# Changing a minibinder against a Klebsiella transcriptional regulator

The target was the sigma 54-interacting transcriptional regulator from Klebsiella pneumoniae.

Target sequence: IIGQSPAILDVIKKAKLCAHHELPIHILGDTGTGKELFAQSIHHYSARGHSPFIAINCAAIPESILESELFGYADGAFTSARKGGKPGVFEMAMNGTVFIDEISEAPLSVQVKLLRVLQEKQFSRLGGDTLITVDFRLITASNKD

Starting minibinder: DRKNYREVFVADLTKPSNPKSLLDLYLVRRRIKTGEVTFFDVDSDGVKTPVDEPDFGGALPWILQIPKNQRQ

Backbone model:
């Protein structure tokens, strides 16, 4: 970011403003525009800055496993499921921040489930019925096109 | 706080609004019962100014697009 000392200060102030709020954040930007860097800055300036920051790109993960990567799976949820199940991203990011890039690539069913998790602060792993209470900050991103 | 709204901050890194900024920050608010959407420009001091709908690429942010009728 060259020649934008006031612009850098402006970005920092906006990151701090977002970091000090509880609202969801959505970032619009093309590949290489600094979406993850801005998300990391929000996390850094937040009360969660010493907790995990976990980034996931919905376009980089096969659609068939995206839900299990996000929400995890219970023991015996499917053939070859790991004994004891597997925690998902939202469990691993407890008290931290989750950055989900290219959220528009996620199936609508995943987006609906994510919204419910944000409202209820709990979910179950795939194939399980144990409610897991979670607390994480969500930052999502997409491009305009 | 009791919410009549669903709100999201939107940081737009795709279009510099002026040479002194690398991103525009907005607050987008959708009233839950009516679906009415309002948009605010948010400056670096946190001051919110109502604006016409920004160019988000023809769609609202994902969290505001999910149908209101989630409850049965």
């Amino acid at each position: 970011i060259i020649g934008q000392s006031p612009a850098i200060l402006d970005v920092i102030k906006k990151a701090k403003l977002c970091a000090h709020h509880e609202l969801p954040i959505h970032i619009l930007g093309d590949t290489g525009t600094g979406k993850e860097l801005f998300a990391q800055s929000i996390h850094h300036y937040s009360a969660r800055g010493h907790s995990p920051f976990i980034a996931i790109n919905c376009a980089a993960i096969p659609e068939s496993i995206l839900e299990s990567e996000l929400f995890g799976y219970a023991d015996g949820a499917f053939t070859s499921a790991r004994k004891g199940g597997k925690p998902g991203v939202f469990e691993m990011a407890m008290n931290g921040t989750v950055f989900i890039d290219e959220i528009s690539e996620a199936p609508l069913s995943v987006q609906v489930k994510l919204l419910r998790v944000l409202q209820e602060k709990q979910f179950s792993r795939l194939g399980g019925d144990t409610l897991i209470t979670v607390d994480f900050r969500l930052i999502t991103a997409s491009n305009k096109d | 706080d009791r919410k009549n709204y669903r709100e999201v901050f939107v940081a737009d890194l795709t279009k510099p609004s002026n040479p002194k900024s690398l991103l525009d920050l907005y607050l987008v608010r959708r009233r839950i019962k009516t679906g009415e959407v309002t948009f605010f420009d948010v400056d670096s001091d946190g001051v919110k100014t109502p604006v016409d709908e920004p160019d988000f690429g023809g769609a609202l942010p994902w969290i505001l697009q999910i149908p209101k009728n989630q409850r049965q």

All structures and binding outcomes described here were predicted by computer, not measured.

1. L13->W + D24->H + V42->M left predicted binding about level with the starting design. The binder's loop residue L13 had rested against target I27, T33, G34 and K35. The larger tryptophan met target V11 and F38 instead, while keeping the backbone hydrogen bond to target L28. On the binder's strands, H24 made no lasting contact and M42 reached target L17, but D12 lost its salt bridge to target K144. Gains and losses may have cancelled, and the changes were dropped.

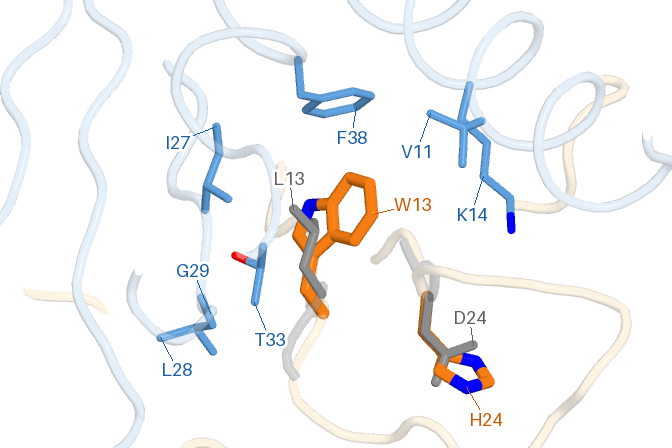
L13->W + D24->H near target V11, K14, I27 and F38, with old side chains in gray, new ones in orange and target residues in blue. The close-ups each come from a single predicted structure, whose polar contacts are dashed; only those that persist from model to model count as bonds in the text.

2. E7->I + L23->Y + V42->W made little difference to predicted binding. In the binder's first strand, I7 lay against target L23, as the glutamate had. Binder Y23 kept its loop's contacts with target V11, K14 and F38 and added a hydrogen bond to the V11 backbone, while W42 reached target L17 and H21. The aromatic rings found room, but some packing on target P24, I25 and H26 was lost elsewhere. The starting design stayed.

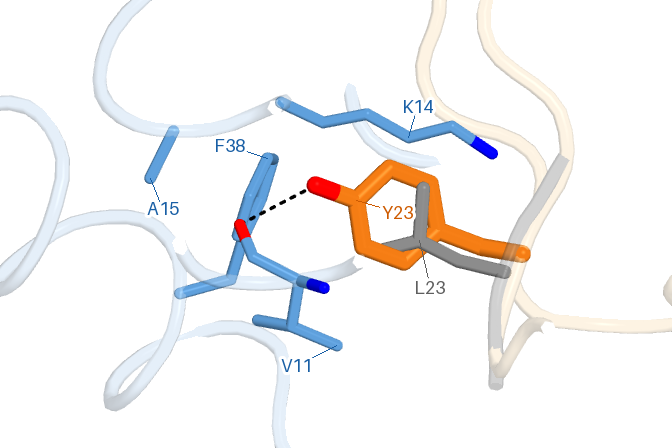
Binder L23->Y beside target V11, K14, A15 and F38.

3. With S44->P + I66->V + Q70->M, predicted binding was much the same. Proline, lacking serine's hydroxyl, gave up a loop hydrogen bond to target D10 but stayed against target K13 and K14. In the binder's helix, the shorter V66 held target V112 and L115 but lost Q111, and nearby M70 still only grazed target R116. The lost contacts seemed dispensable, and nothing was carried forward.

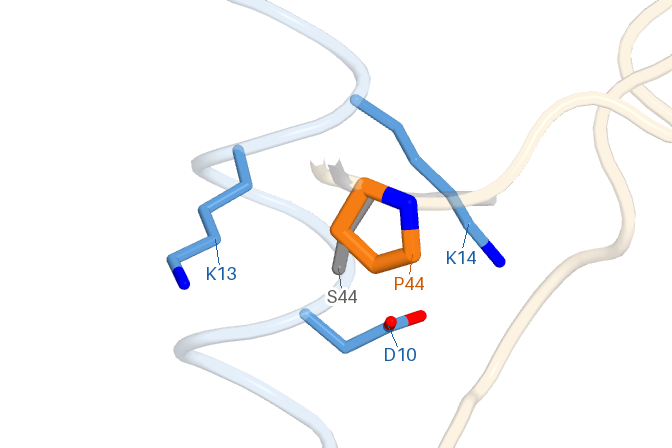
S44->P with target D10, K13 and K14.

4. E7->K + L13->K + L22->F made predicted binding far weaker and was discarded. The variant could not be placed reliably on the target, so its contacts were unknown. Previously, binder E7 had touched target L23, binder L13 had lain by target I27 and K35, and binder L22 had covered target A7 and V11. A lysine near K35 may have been repelled, or phenylalanine may have crowded its site, but no single change could be blamed.

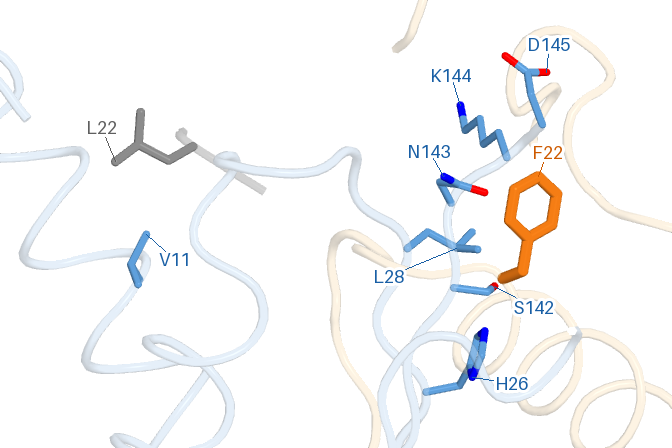
L22->F laid onto the earlier design's pose, with target residues including V11, H26 and L28.

5. K20->Q had no clear effect on predicted binding and was not kept. This loop lysine had only brushed target P6, A7 and D10, and glutamine settled against P6. The positive charge apparently contributed little, despite the aspartate nearby.

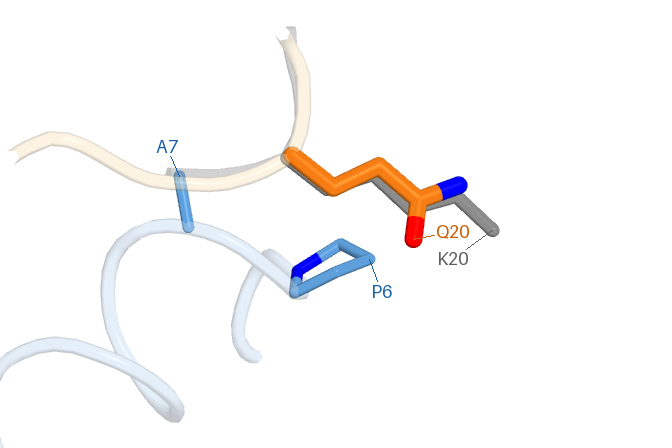
K20->Q beside target P6 and A7.

6. After D12->R, predicted binding held roughly steady. Reversing this charge in the binder's first strand removed the salt bridge to target K144 and loosened contact with target L28. Binder T14 also lost its hold on target G29 and K144. These polar links appeared to matter little, perhaps because water competes well for such groups. The aspartate stayed.

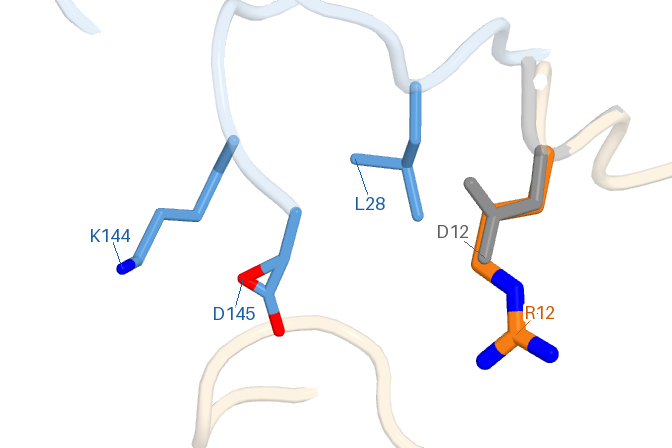
D12->R with target L28, K144 and D145.

7. I66->Y left predicted binding essentially unchanged. From the binder's helix, isoleucine had touched target Q111, V112 and L115, whereas tyrosine met only L115, which binder W62 now reached too. As in step 3, reduced contact at this position seemed tolerable. The change was set aside.

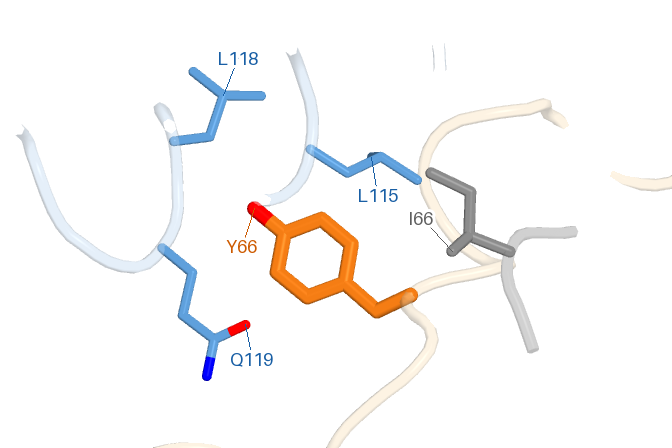
I66->Y near target L115, L118 and Q119, with the old binder laid onto the new pose.

8. F9->K gave much weaker predicted binding and was rejected. From the middle of the binder's first strand, F9 had nestled among target C18, H21, L23 and I25, while its backbone hydrogen-bonded to target P24 and H26. No trustworthy arrangement emerged for the variant. Lysine probably put a charge into a largely nonpolar site and removed the ring that helped hold the two proteins' strands together.

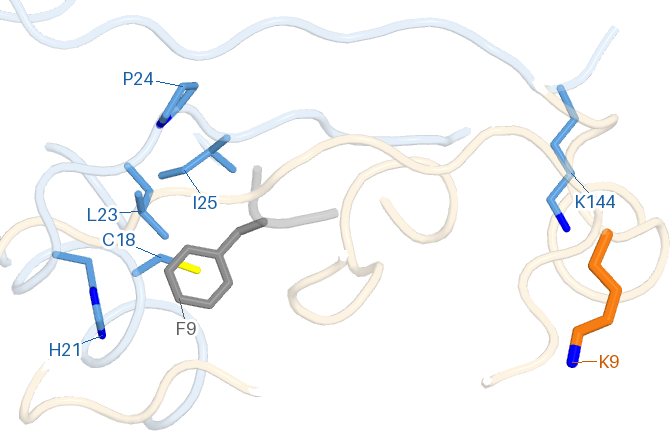
F9->K laid onto the earlier design's pose, among target C18, H21, L23 and I25.

9. K20->D + L22->A + I32->K scarcely moved predicted binding. All three sat in binder loops. Alanine gave up most of leucine's contact with target A7 and V11, while D20 touched target P6 and formed a backbone hydrogen bond with A7. Binder position 32 had no lasting partner before or after. A large side chain at 22 thus seemed unnecessary, at least in this combination, and the starting design remained.

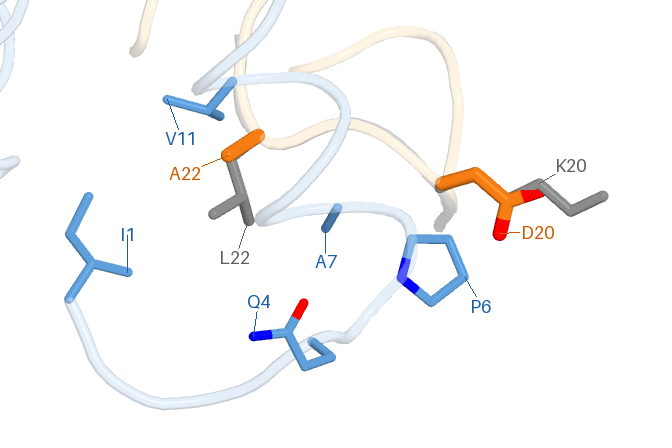
K20->D + L22->A near target P6, A7 and V11.

10. K20->L + S44->Q + W62->V produced similar predicted binding and was not adopted. The binder's helical W62 had contacted target H26, I103, Q111 and L114 and hydrogen-bonded to T140. The much smaller valine met target L108 and Q111. Binder P61 and I63 picked up target I103, and I63 also reached L114, so neighbors may have compensated for the missing ring. Binder L20 stayed peripheral, and Q44 retained only target K13.

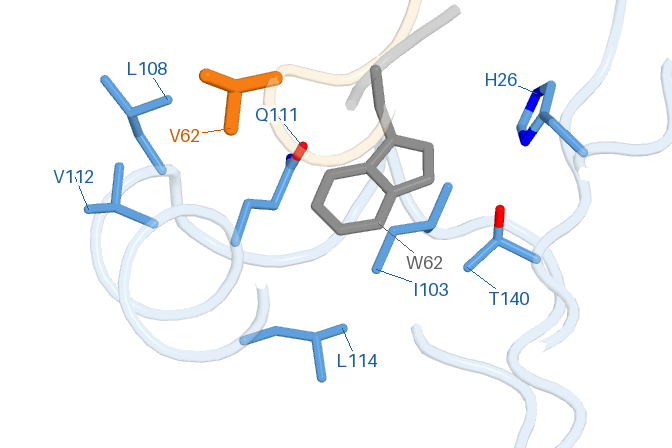
W62->V with target H26, I103, L108, Q111, L114 and T140.

11. E7->L made predicted binding stronger, giving a new best design so far. Both side chains lay against target L23, and a nonpolar leucine plausibly suited that partner better than a charged glutamate. Isoleucine had brought no gain in step 2, though its companion changes may have masked one. Elsewhere, binder I63 reached target H26, W62 reached target L115, and G58 formed a backbone hydrogen bond with target K144. The latter two had also appeared in step 2, so they hardly explained the gain.

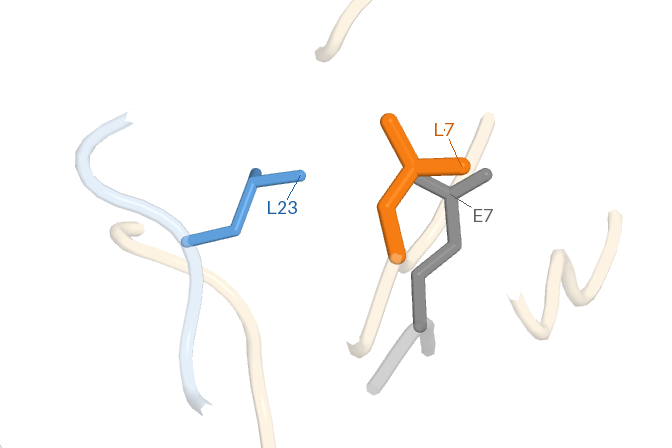
E7->L beside target L23.

12. Adding K48->E to the L7 design left predicted binding about where it was. Neither side chain at this position in the binder's fourth strand held on to the target. Farther away, binder N69 met target E22, and R71 came close to the like-charged target R48, with no evident net effect. The lysine was retained.

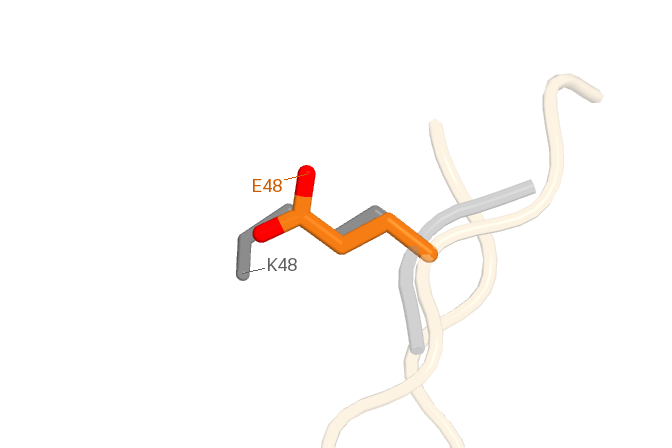
K48->E, with no target residue close enough to be drawn.

13. L7->Y roughly matched the best design so far in predicted binding. Tyrosine leaned on target L23 just as leucine had, suggesting that either an aromatic ring or an aliphatic chain could supply the nonpolar surface. Leucine stayed.

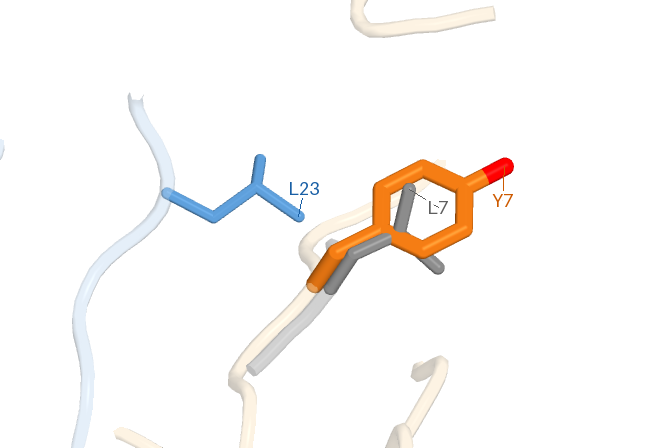
L7->Y beside target L23.

14. With L27->G, predicted binding became far weaker, and the change was dropped. Binder L27, in the second strand, had only skimmed target L23, so direct contacts did not explain the loss, and the variant had no dependable modelled placement. Glycine is flexible and a poor strand former, so it may have undermined the fold supporting the binding surface.

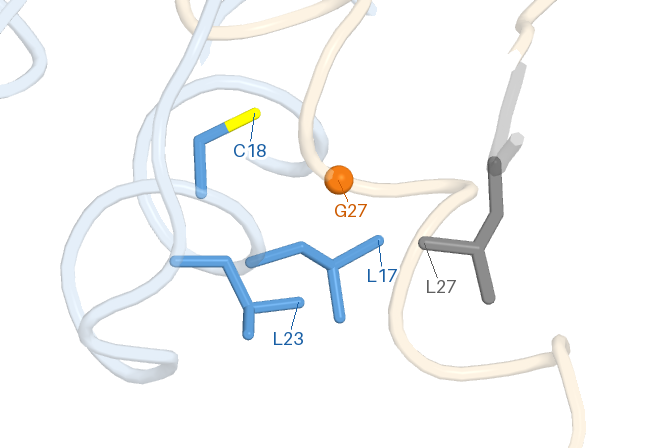
L27->G laid onto the earlier design's pose, near target L17, C18 and L23.

15. L13->F brought no appreciable shift in predicted binding. Phenylalanine kept the contact with target I27 and the backbone hydrogen bond to L28, exchanging target T33, G34 and K35 for the aromatic F38. Binder D12 lost its salt bridge to target K144. It looked like an even trade, and the change was not carried forward from this step.

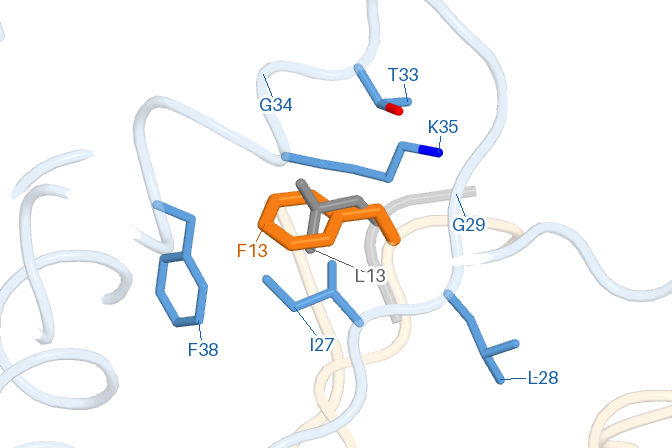
L13->F among target I27, L28, T33, K35 and F38.

16. L13->F + P67->L + N69->K strengthened predicted binding, and all three joined the best design so far. Binder F13 again met target I27 and F38. In the binder's helix, L67 gave up proline's contacts with target L118 and Q119. N69 had hydrogen-bonded to target K121, whereas K69 lay along target L115 and Q119 and made a backbone hydrogen bond to Q119. Binder Q70 and R71 also gained contacts with target P24 and K121, respectively. Since F13 alone had made no difference, the gain probably needed one or both helix changes, perhaps through reseating the binder's tail.

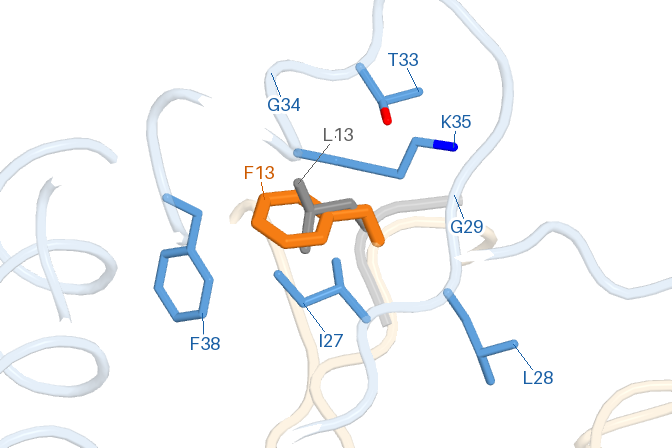
L13->F with target I27, G29, T33, G34 and F38.

17. G58->Q left predicted binding on a par with the best design so far and was not kept. This binder loop preserved its backbone hydrogen bond to target K144, while glutamine touched target D145 and hydrogen-bonded to its backbone. The extra polar contact may only have replaced interactions with water.

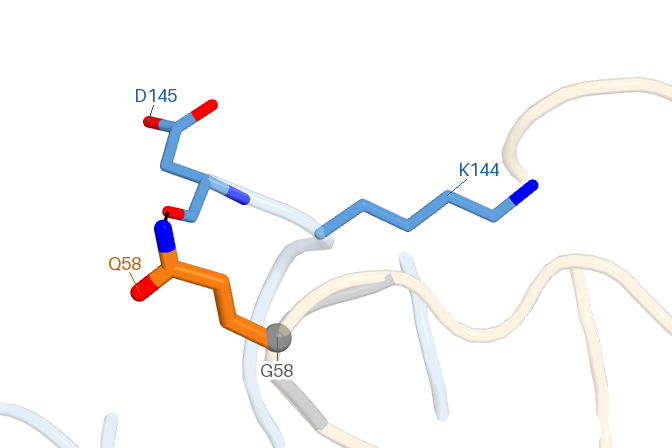
G58->Q beside target K144 and D145.

The best design overall came from step 16 and carried E7->L + L13->F + P67->L + N69->K. Its predicted binding was far stronger than the starting design's, and its interface was modelled with confidence.

Final minibinder: DRKNYRLVFVADFTKPSNPKSLLDLYLVRRRIKTGEVTFFDVDSDGVKTPVDEPDFGGALPWILQILKKQRQ

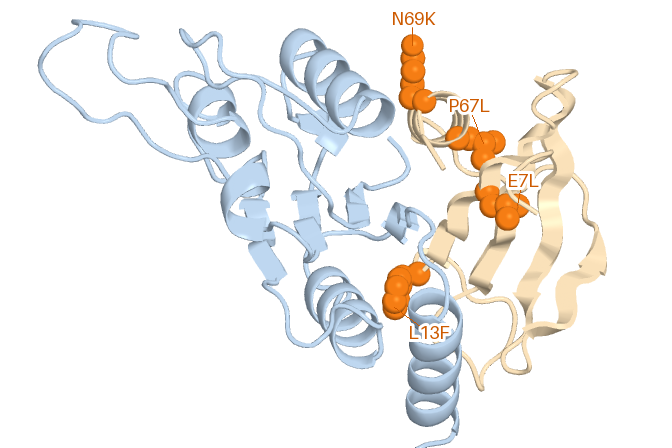
The whole final complex, with the target in pale blue, the binder in pale orange and side chains that differ from the start as orange spheres.

The predictions favored a binder whose first strand paired with the target backbone from P24 to L28, through binder positions 9, 11 and 13. Along that stretch they favored nonpolar side chains: leucine or tyrosine at 7 against target L23, phenylalanine at 9 by target C18 and I25, and leucine or an aromatic residue at 13.

Around this strand, hydrophobic binder L23 and L25 covered the target helix bearing V11, K14 and C18. Binder W62 supplied nonpolar contact with target I103 and L114, though its neighbors seemed able to stand in. Near target L115 and Q119, the predictions favored binder L67 and K69, which were tried only together.

The clearest things to avoid were lysine at binder position 9, glycine at the apparently structural position 27, and the combination of lysines at 7 and 13 with phenylalanine at 22. Adding or removing peripheral hydrogen bonds and salt bridges generally did little for predicted binding.